# A nanobody against L-methionine sulfoximine/L-methionine sulfone acetyltransferase

The surface covered by this nanobody had two neighboring parts. One was the end of a helix, presenting alanine and glutamine side chains and exposed backbone. The other was a strand and adjoining loop carrying several charges. Both belonged to the target, L-methionine sulfoximine/L-methionine sulfone acetyltransferase. All structures and outcomes described here were computed, and none was measured in an assay.

Target sequence: MTYLLRDAVPADLPGIREIYNDAVLNTTAIWNEQAVDLGNRQAWFEARQAQGYPILVAVDAADQVLGYASFGDWRPFEGFRHTVEHSVYIRNDQRGNGLGPKLMHALIERARACNKHVMVAAIESGNAASIRLHQRLGFTLNGQMPQVGVKFGRWLDLTFMQLILNPDALPPTME

Starting nanobody: QVQLVESGGGLVQPGRSLRLSCAASGYTVRYRANAWYRQAPGKQRELVASINSGAKLNYADSVKGRFTISRDNGKNTVYLQMNSLKPEDTAVYYCNVPGTDYWGQGTQVTVSS

Computed backbone of the complex, before any changes:
Amino acid sequence: MTYLLRDAVPADLPGIREIYNDAVLNTTAIWNEQAVDLGNRQAWFEARQAQGYPILVAVDAADQVLGYASFGDWRPFEGFRHTVEHSVYIRNDQRGNGLGPKLMHALIERARACNKHVMVAAIESGNAASIRLHQRLGFTLNGQMPQVGVKFGRWLDLTFMQLILNPDALPPTME
Amino acid sequence: QVQLVESGGGLVQPGRSLRLSCAASGYTVRYRANAWYRQAPGKQRELVASINSGAKLNYADSVKGRFTISRDNGKNTVYLQMNSLKPEDTAVYYCNVPGTDYWGQGTQVTVSS
Repeated sequence: MTYLLRDAVPADLPGIREIYNDAVLNTTAIWNEQAVDLGNRQAWFEARQAQGYPILVAVDAADQVLGYASFGDWRPFEGFRHTVEHSVYIRNDQRGNGLGPKLMHALIERARACNKHVMVAAIESGNAASIRLHQRLGFTLNGQMPQVGVKFGRWLDLTFMQLILNPDALPPTME
Repeated sequence: QVQLVESGGGLVQPGRSLRLSCAASGYTVRYRANAWYRQAPGKQRELVASINSGAKLNYADSVKGRFTISRDNGKNTVYLQMNSLKPEDTAVYYCNVPGTDYWGQGTQVTVSS
């Protein structure tokens, strides 16, 4: 299958919404239960643009979104400003086609370009495929928090993994 | 606690200029993205301009070339210089920290003969 990686544009938002809402309704990747409308994804897109944070899409020859990846701030206190949390989502019918690694490699390079030091992955602990993907990308397993979430009538465990993007770098000085 | 206080709005004639200020406290303006939004009566709130922590600027197409976002890190303040104002620019203008729920109270800009 032929696909292209690129930055998202507003025309991609319906496809992004479909992938997001599938994850909300049918998986443990997103611990919300209510699907969102297009206005929700528009607001999210605008915030990422304003922050200078990329949204990457994998698209086919017809410009249909096959998957996407993005990052946002991990925590609100300004001491965390060099740490981001990312997500990567692949359309259900496209899983196993190598899109996850391609999107993640590109997103990691974009996080470096944004002068980020750490990427955090927060993964539902039963998602062995995602954990393995992140291990292959060089993320280290940093802990598990049992039963911190709930969905589908059951407790969910959360696994944290991180990638230190520039291990020998000191914090940036004020310039 | 984060606070954002807008000022500088008012009534002006078409073609004139205004400068909006957003005085920020509870965070360091230089470390975050900062944005101006506006909302006209009966319309959805829209992004007008943003400046990210790396000083990259972004503008809505409707204001490009007329509006300039800037910041003064020493005063912890974000500005919106609005030149060549049009009646279509009439709205309440809000400052915001993108990706958060931090919003100012808004300042009214009215462009009218």

Numbering runs sequentially along each chain and follows no antibody scheme. In the starting model, the binder's CDR1 met the charged region: Thr28, Tyr31 and Arg32 faced target Asp73, Pro76, Glu78 and Arg81. Binder Ala33, Ser50, Asn52 and Pro98 lay against target Ala50 and Gln51 on the helix. A script chose the substitutions, and each trial was built on and compared with the best design so far, called the reference.

## CDR1 against the strand and loop

Trial 1 made Tyr27Gln/Arg30Thr in CDR1, where Tyr27 had only grazed target Glu78 and Arg30 had brushed target Met174. The pair was disfavored by the calculation. Gln27 settled against target Phe77, Thr30 found no lasting partner, and binder Thr28 lost its hydrogen bonds to Glu78. These peripheral residues may have helped position the loop, though their effects could not be separated.

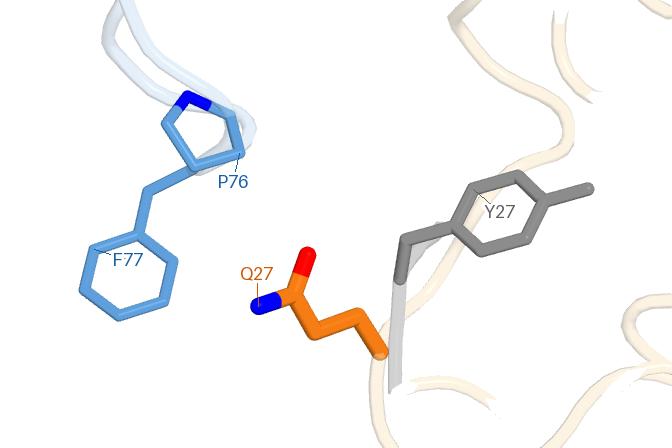
Tyr27Gln near target Pro76 and Phe77, with the old binder laid onto the new pose, the old side chain gray, the new one orange and target residues blue. Throughout, dashed lines are the polar contacts of just the one model drawn; a bond that most other predictions lack is treated as absent in the text.

Trial 2, Arg32Gly, removed a side chain that formed a salt bridge with target Asp73 and a hydrogen bond to the backbone of target Pro76. The variant was a far poorer predicted binder and could not be placed reliably on the target. Glycine offers neither the reach nor the charge of arginine, so an anchor had probably been lost.

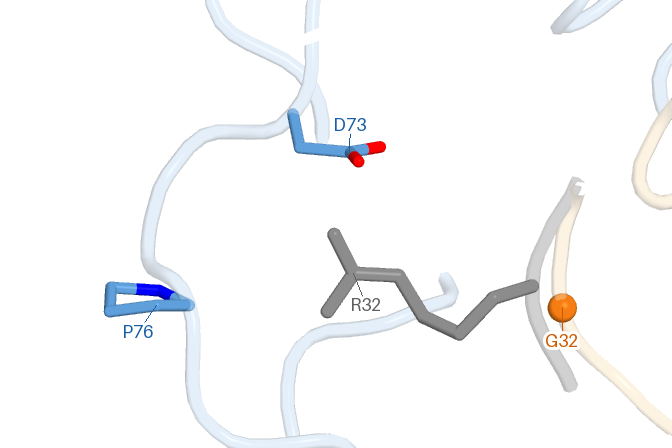
Arg32Gly beside target Asp73 and Pro76, with the variant laid onto the earlier design's pose.

## CDR2 at the helix and CDR1 around Glu78

In trial 3, Ser50Asn enlarged a CDR2 residue that rested against target Ala50. It underperformed in silico. Asn50 kept that contact and added a hydrogen bond to the Ala50 backbone, while binder Arg30 came against target Glu175. The contacts did not explain the loss, although the larger amide may have fitted awkwardly so near the helix.

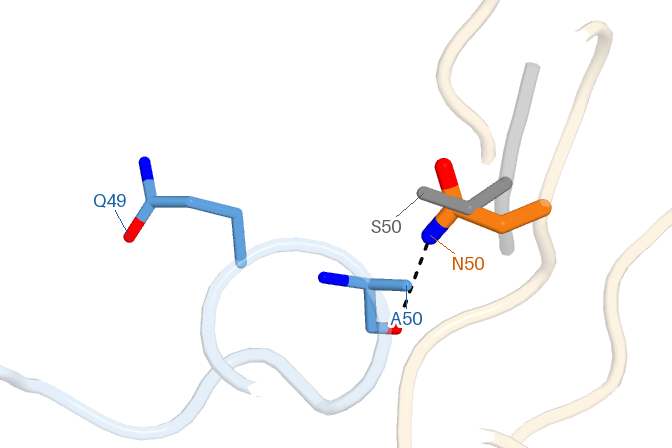
Ser50Asn with target Gln49 and Ala50.

Trial 4 combined Thr28Glu/Gly99Ala. Thr28 had hydrogen-bonded to target Glu78 through both backbone and side chain, and Gly99 in CDR3 had skimmed target Ala47 and Gln51. Together the substitutions were predicted to destabilize the complex. Glu28 kept the backbone bond but set its negative charge close to Glu78, and binder Arg32 lost its salt bridge. Ala99 remained marginal, and new helix contacts from binder Leu47, Ser50 and Asn52 did not compensate. Charge repulsion was a plausible cause, though it was not tested alone.

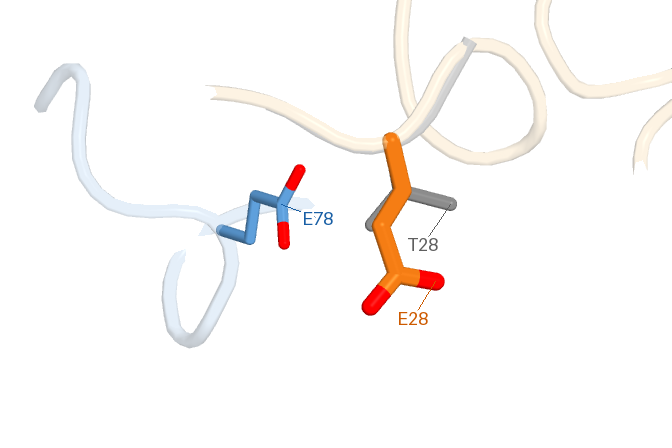
Thr28Glu next to target Glu78.

Trial 5 introduced Gly54Pro at a CDR2 position with no persistent target contact. The calculation favored it, and it became the reference. Pro54 also stayed clear of the target, but nearby binder Asn52 gained a hydrogen bond to the backbone of target Gln51. Proline restricts the backbone, so it may have held CDR2 in a shape suited to the helix end.

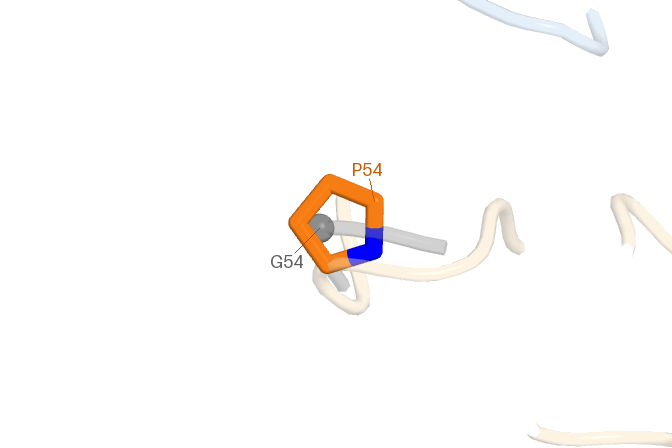
Gly54Pro, with no target residue close enough to be drawn.

Trial 6 tested Arg32Tyr. In the new reference, Arg32 was hydrogen-bonded to the backbone of target Pro76. The variant underperformed by a wide margin in silico, and no dependable binding geometry emerged. Since glycine had fared similarly, bulk alone seemed insufficient: the site probably called for arginine's long, positively charged hydrogen-bond donor.

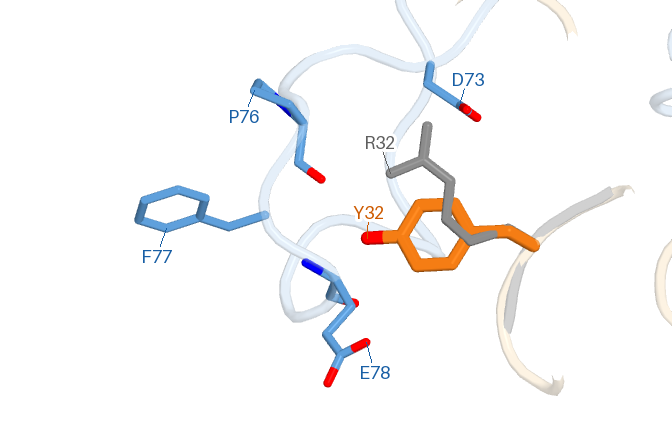
Arg32Tyr near target Asp73, Pro76, Phe77 and Glu78, with the variant laid onto the earlier design's pose.

In trial 7, Asn58Tyr replaced a CDR2 residue that hydrogen-bonded to the backbone of target Gln49. The result was a better predicted binder and was carried forward. Tyr58 both hydrogen-bonded to Gln49 and lay against it. Binder Leu47 also met target Ala50, and binder Ser50 bonded to that alanine's backbone. The ring probably supplied more contact surface while its hydroxyl preserved a polar interaction.

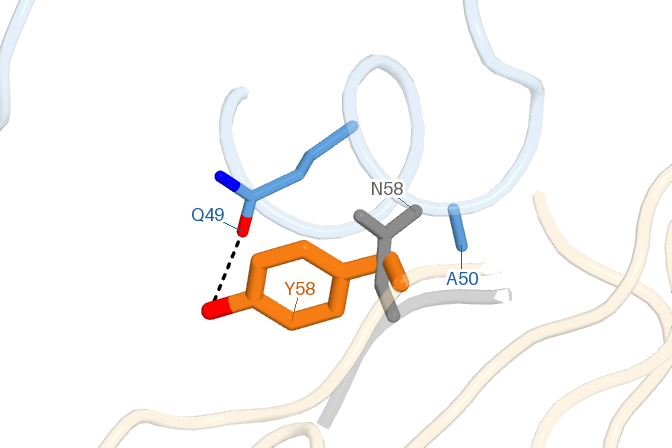
Asn58Tyr with target Gln49 and Ala50.

Trial 8 brought Thr28Arg/Ala55Gly. Thr28 still had its hydrogen bonds to target Glu78, whereas Ala55 in CDR2 had no regular partner. This pair was predicted to stabilize the complex, and both substitutions joined Pro54 and Tyr58 in the reference. Arg28 formed a salt bridge with Glu78, and Gly55 stayed off the target. Complementary charge would fit both this result and the earlier one with Glu28, but an effect of glycine on the CDR2 turn could not be excluded.

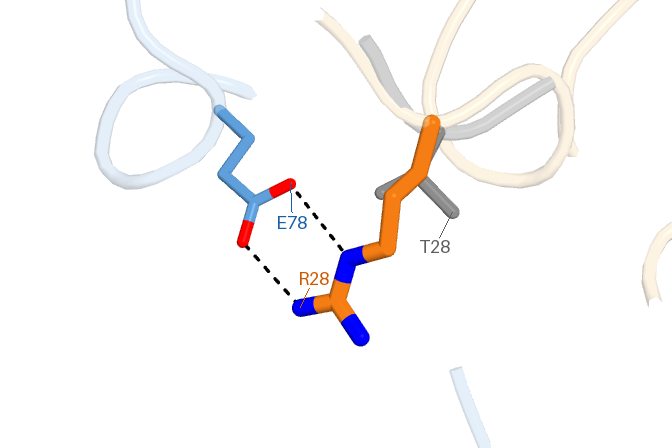
Thr28Arg next to target Glu78.

## The middle of CDR1 and the contacts at Gln51

Trial 9, Tyr31Arg/Pro98Gly, altered both parts of the interface. Tyr31 had lain against target Glu78 and Arg81. Pro98 in CDR3 had covered target Ala50 and Gln51, with a backbone hydrogen bond to the latter. The calculation strongly disfavored the combination and gave no trustworthy arrangement of the complex. Arg31 might have been repelled by Arg81, and Gly98 might have loosened CDR3 while removing nonpolar surface. Either could have been responsible.

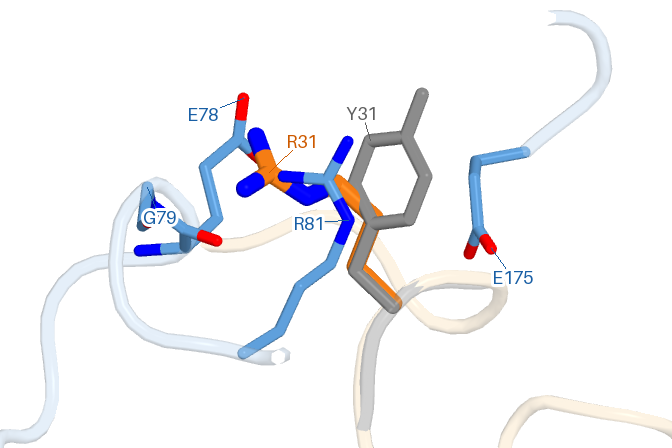
Tyr31Arg near target Glu78, Gly79, Arg81 and Glu175, with the variant laid onto the earlier design's pose.

Trial 10 shortened a CDR2 side chain with Asn52Ser. Asn52 had sat against target Gln51 and hydrogen-bonded to its backbone. This conservative-looking change produced a much poorer predicted binder. Ser52 made only glancing contact with target Ala50, Gln51 and Gly52, and binder Ser50 lost its hydrogen bond as well. Serine was apparently too short to reach the backbone at the helix end.

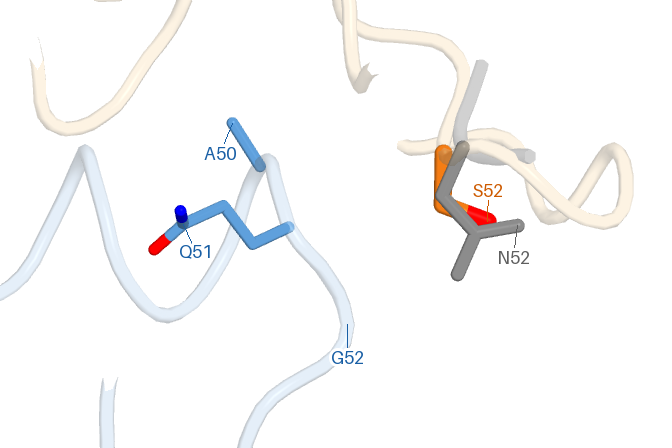
Asn52Ser with target Ala50, Gln51 and Gly52.

Trial 11 paired Arg30His/Tyr31Trp. Arg30 had been in faint contact with target Glu175, and Tyr31 rested on target Glu78 and Arg81. The pair was predicted to destabilize the complex severely. His30 only brushed target Met174 and Glu175. Trp31 kept the tyrosine's partners and added Met174, but binder Arg28 lost its salt bridge to Glu78. The larger ring may have disturbed CDR1, although the loss of charge at position 30 could also have mattered.

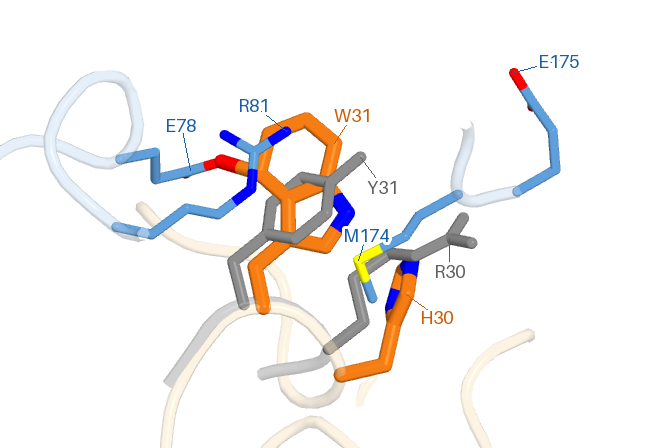
Arg30His/Tyr31Trp with target Glu78, Arg81, Met174 and Glu175.

In trial 12, Tyr31Asn alone replaced the ring lying against target Glu78 and Arg81. It was disfavored by the calculation. Asn31 still touched these residues and even hydrogen-bonded to Glu78, yet binder Arg32 lost the salt bridge to target Asp73 that it made in this reference. A small polar group was probably a poor replacement for the ring's nonpolar surface.

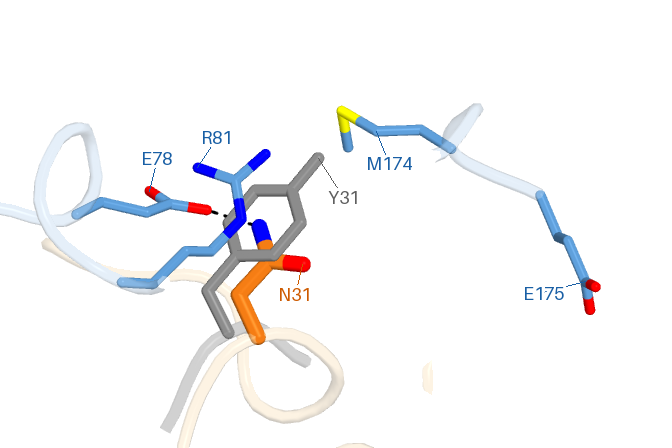
Tyr31Asn with target Glu78, Arg81, Met174 and Glu175.

Trial 13 put Tyr31Leu at the same contact with target Glu78 and Arg81. Predicted binding was essentially unchanged, and the reference kept its tyrosine. Leu31 lay against Glu78, Arg81 and Met174, while elsewhere binder Gln44 gained a hydrogen bond to the backbone of target Gly39. Neither an aromatic ring nor a hydroxyl seemed essential. A moderately large hydrophobic group, able to cover the aliphatic stems of the charged target side chains, appeared to be enough.

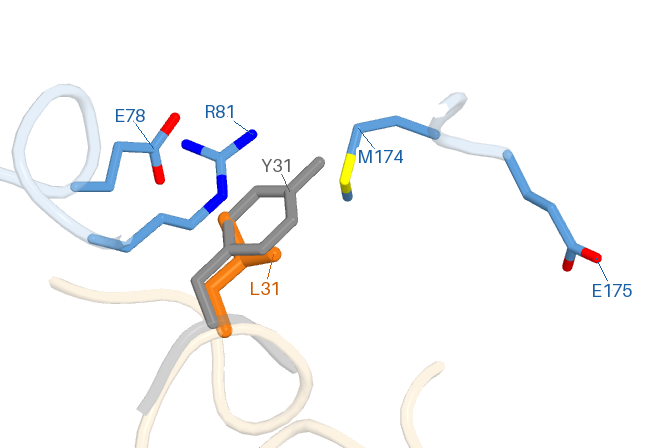
Tyr31Leu with target Glu78, Arg81, Met174 and Glu175.

## The binder face over Ala50

Trial 14 made Ser50Phe, replacing a serine that now both touched target Ala50 and hydrogen-bonded to its backbone. The variant fell far below the reference in silico. Phe50 contacted target Gln49 and Ala50, while binder Ala33 gained contact with Ala50 and binder Pro98 with target Ala47. However, the serine's hydrogen bond was gone, binder Leu47 left Ala50, and binder Asn52 lost its hold on Gln51. Taken with the asparagine result, this suggested a tight space where extra bulk displaced neighboring contacts.

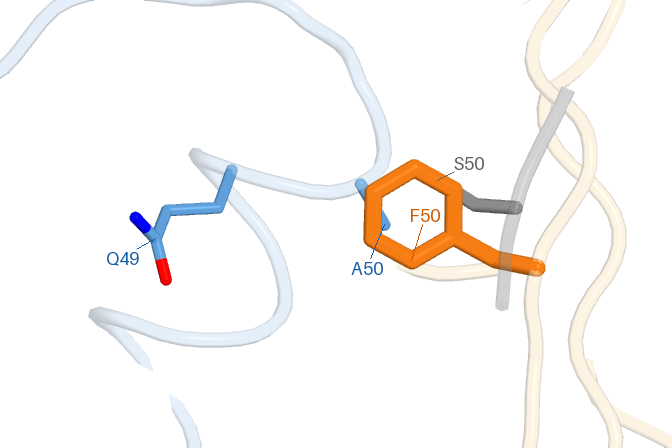
Ser50Phe with target Gln49 and Ala50.

Trial 15 combined Arg30Lys/Pro98Thr. Arg30 had only skimmed target Glu175, while Pro98 lay over target Ala50 and Gln51 and made a backbone hydrogen bond to Gln51. The variant was a far poorer predicted binder, with no credible docking position, and was not kept. Because lysine preserved the charge at a marginal contact, losing the proline seemed the likelier cause, though neither substitution was isolated.

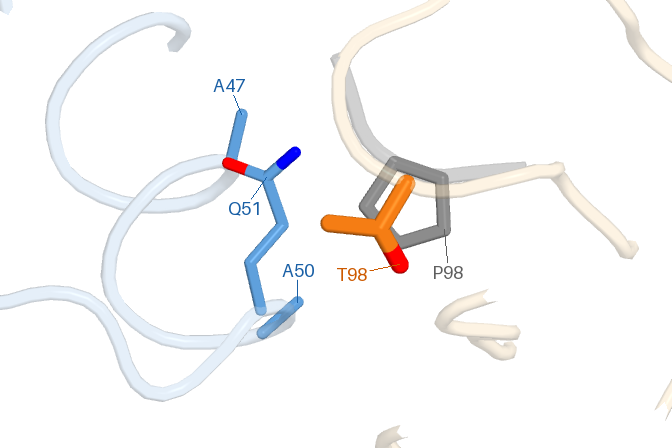
Pro98Thr near target Ala47, Ala50 and Gln51, with the variant laid onto the earlier design's pose.

## The whole interface

The best design was the reference from trial 8, carrying Thr28Arg/Gly54Pro/Ala55Gly/Asn58Tyr. It was a far better predicted binder than the starting nanobody, and its interface was modelled with confidence.

Final nanobody: QVQLVESGGGLVQPGRSLRLSCAASGYRVRYRANAWYRQAPGKQRELVASINSPGKLYYADSVKGRFTISRDNGKNTVYLQMNSLKPEDTAVYYCNVPGTDYWGQGTQVTVSS

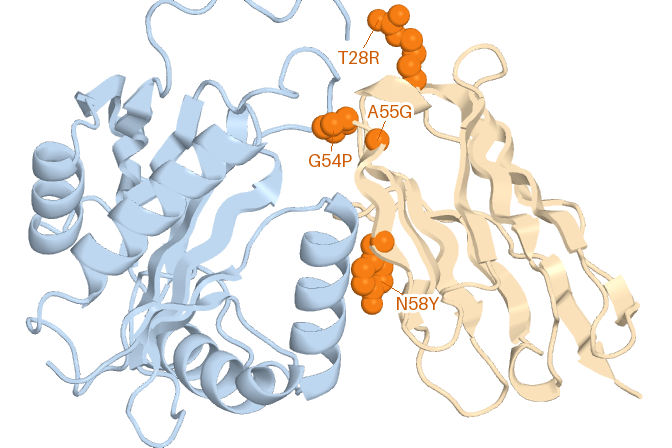
The final complex, with the target pale blue, the binder pale orange and the side chains that differ from the start shown as orange spheres.

On the charged part of this target, the predictions favored binder arginines at position 32, reaching Asp73 and the Pro76 backbone, and at position 28, paired with Glu78. Between them, position 31 suited a hydrophobic side chain such as tyrosine or leucine against target Glu78 and Arg81.

At the helix, they favored a close fit with hydrogen bonds to exposed backbone: a small serine at binder position 50 for target Ala50, and asparagine at 52 for Gln51. Tyrosine suited position 58 beside Gln49, and proline at 54 seemed to help indirectly. Binder Ala33, Pro98 and framework Leu47 completed this face, with Leu47 also meeting target Glu46.

The predictions argued against replacing binder Arg32, enlarging Ser50, shortening Asn52 or putting a small polar residue at 31. More tentatively, since the evidence came from paired substitutions, they discouraged an acid at 28, tryptophan or arginine at 31, and the loss of Pro98. Added contacts were generally not favored when established ones nearby were lost.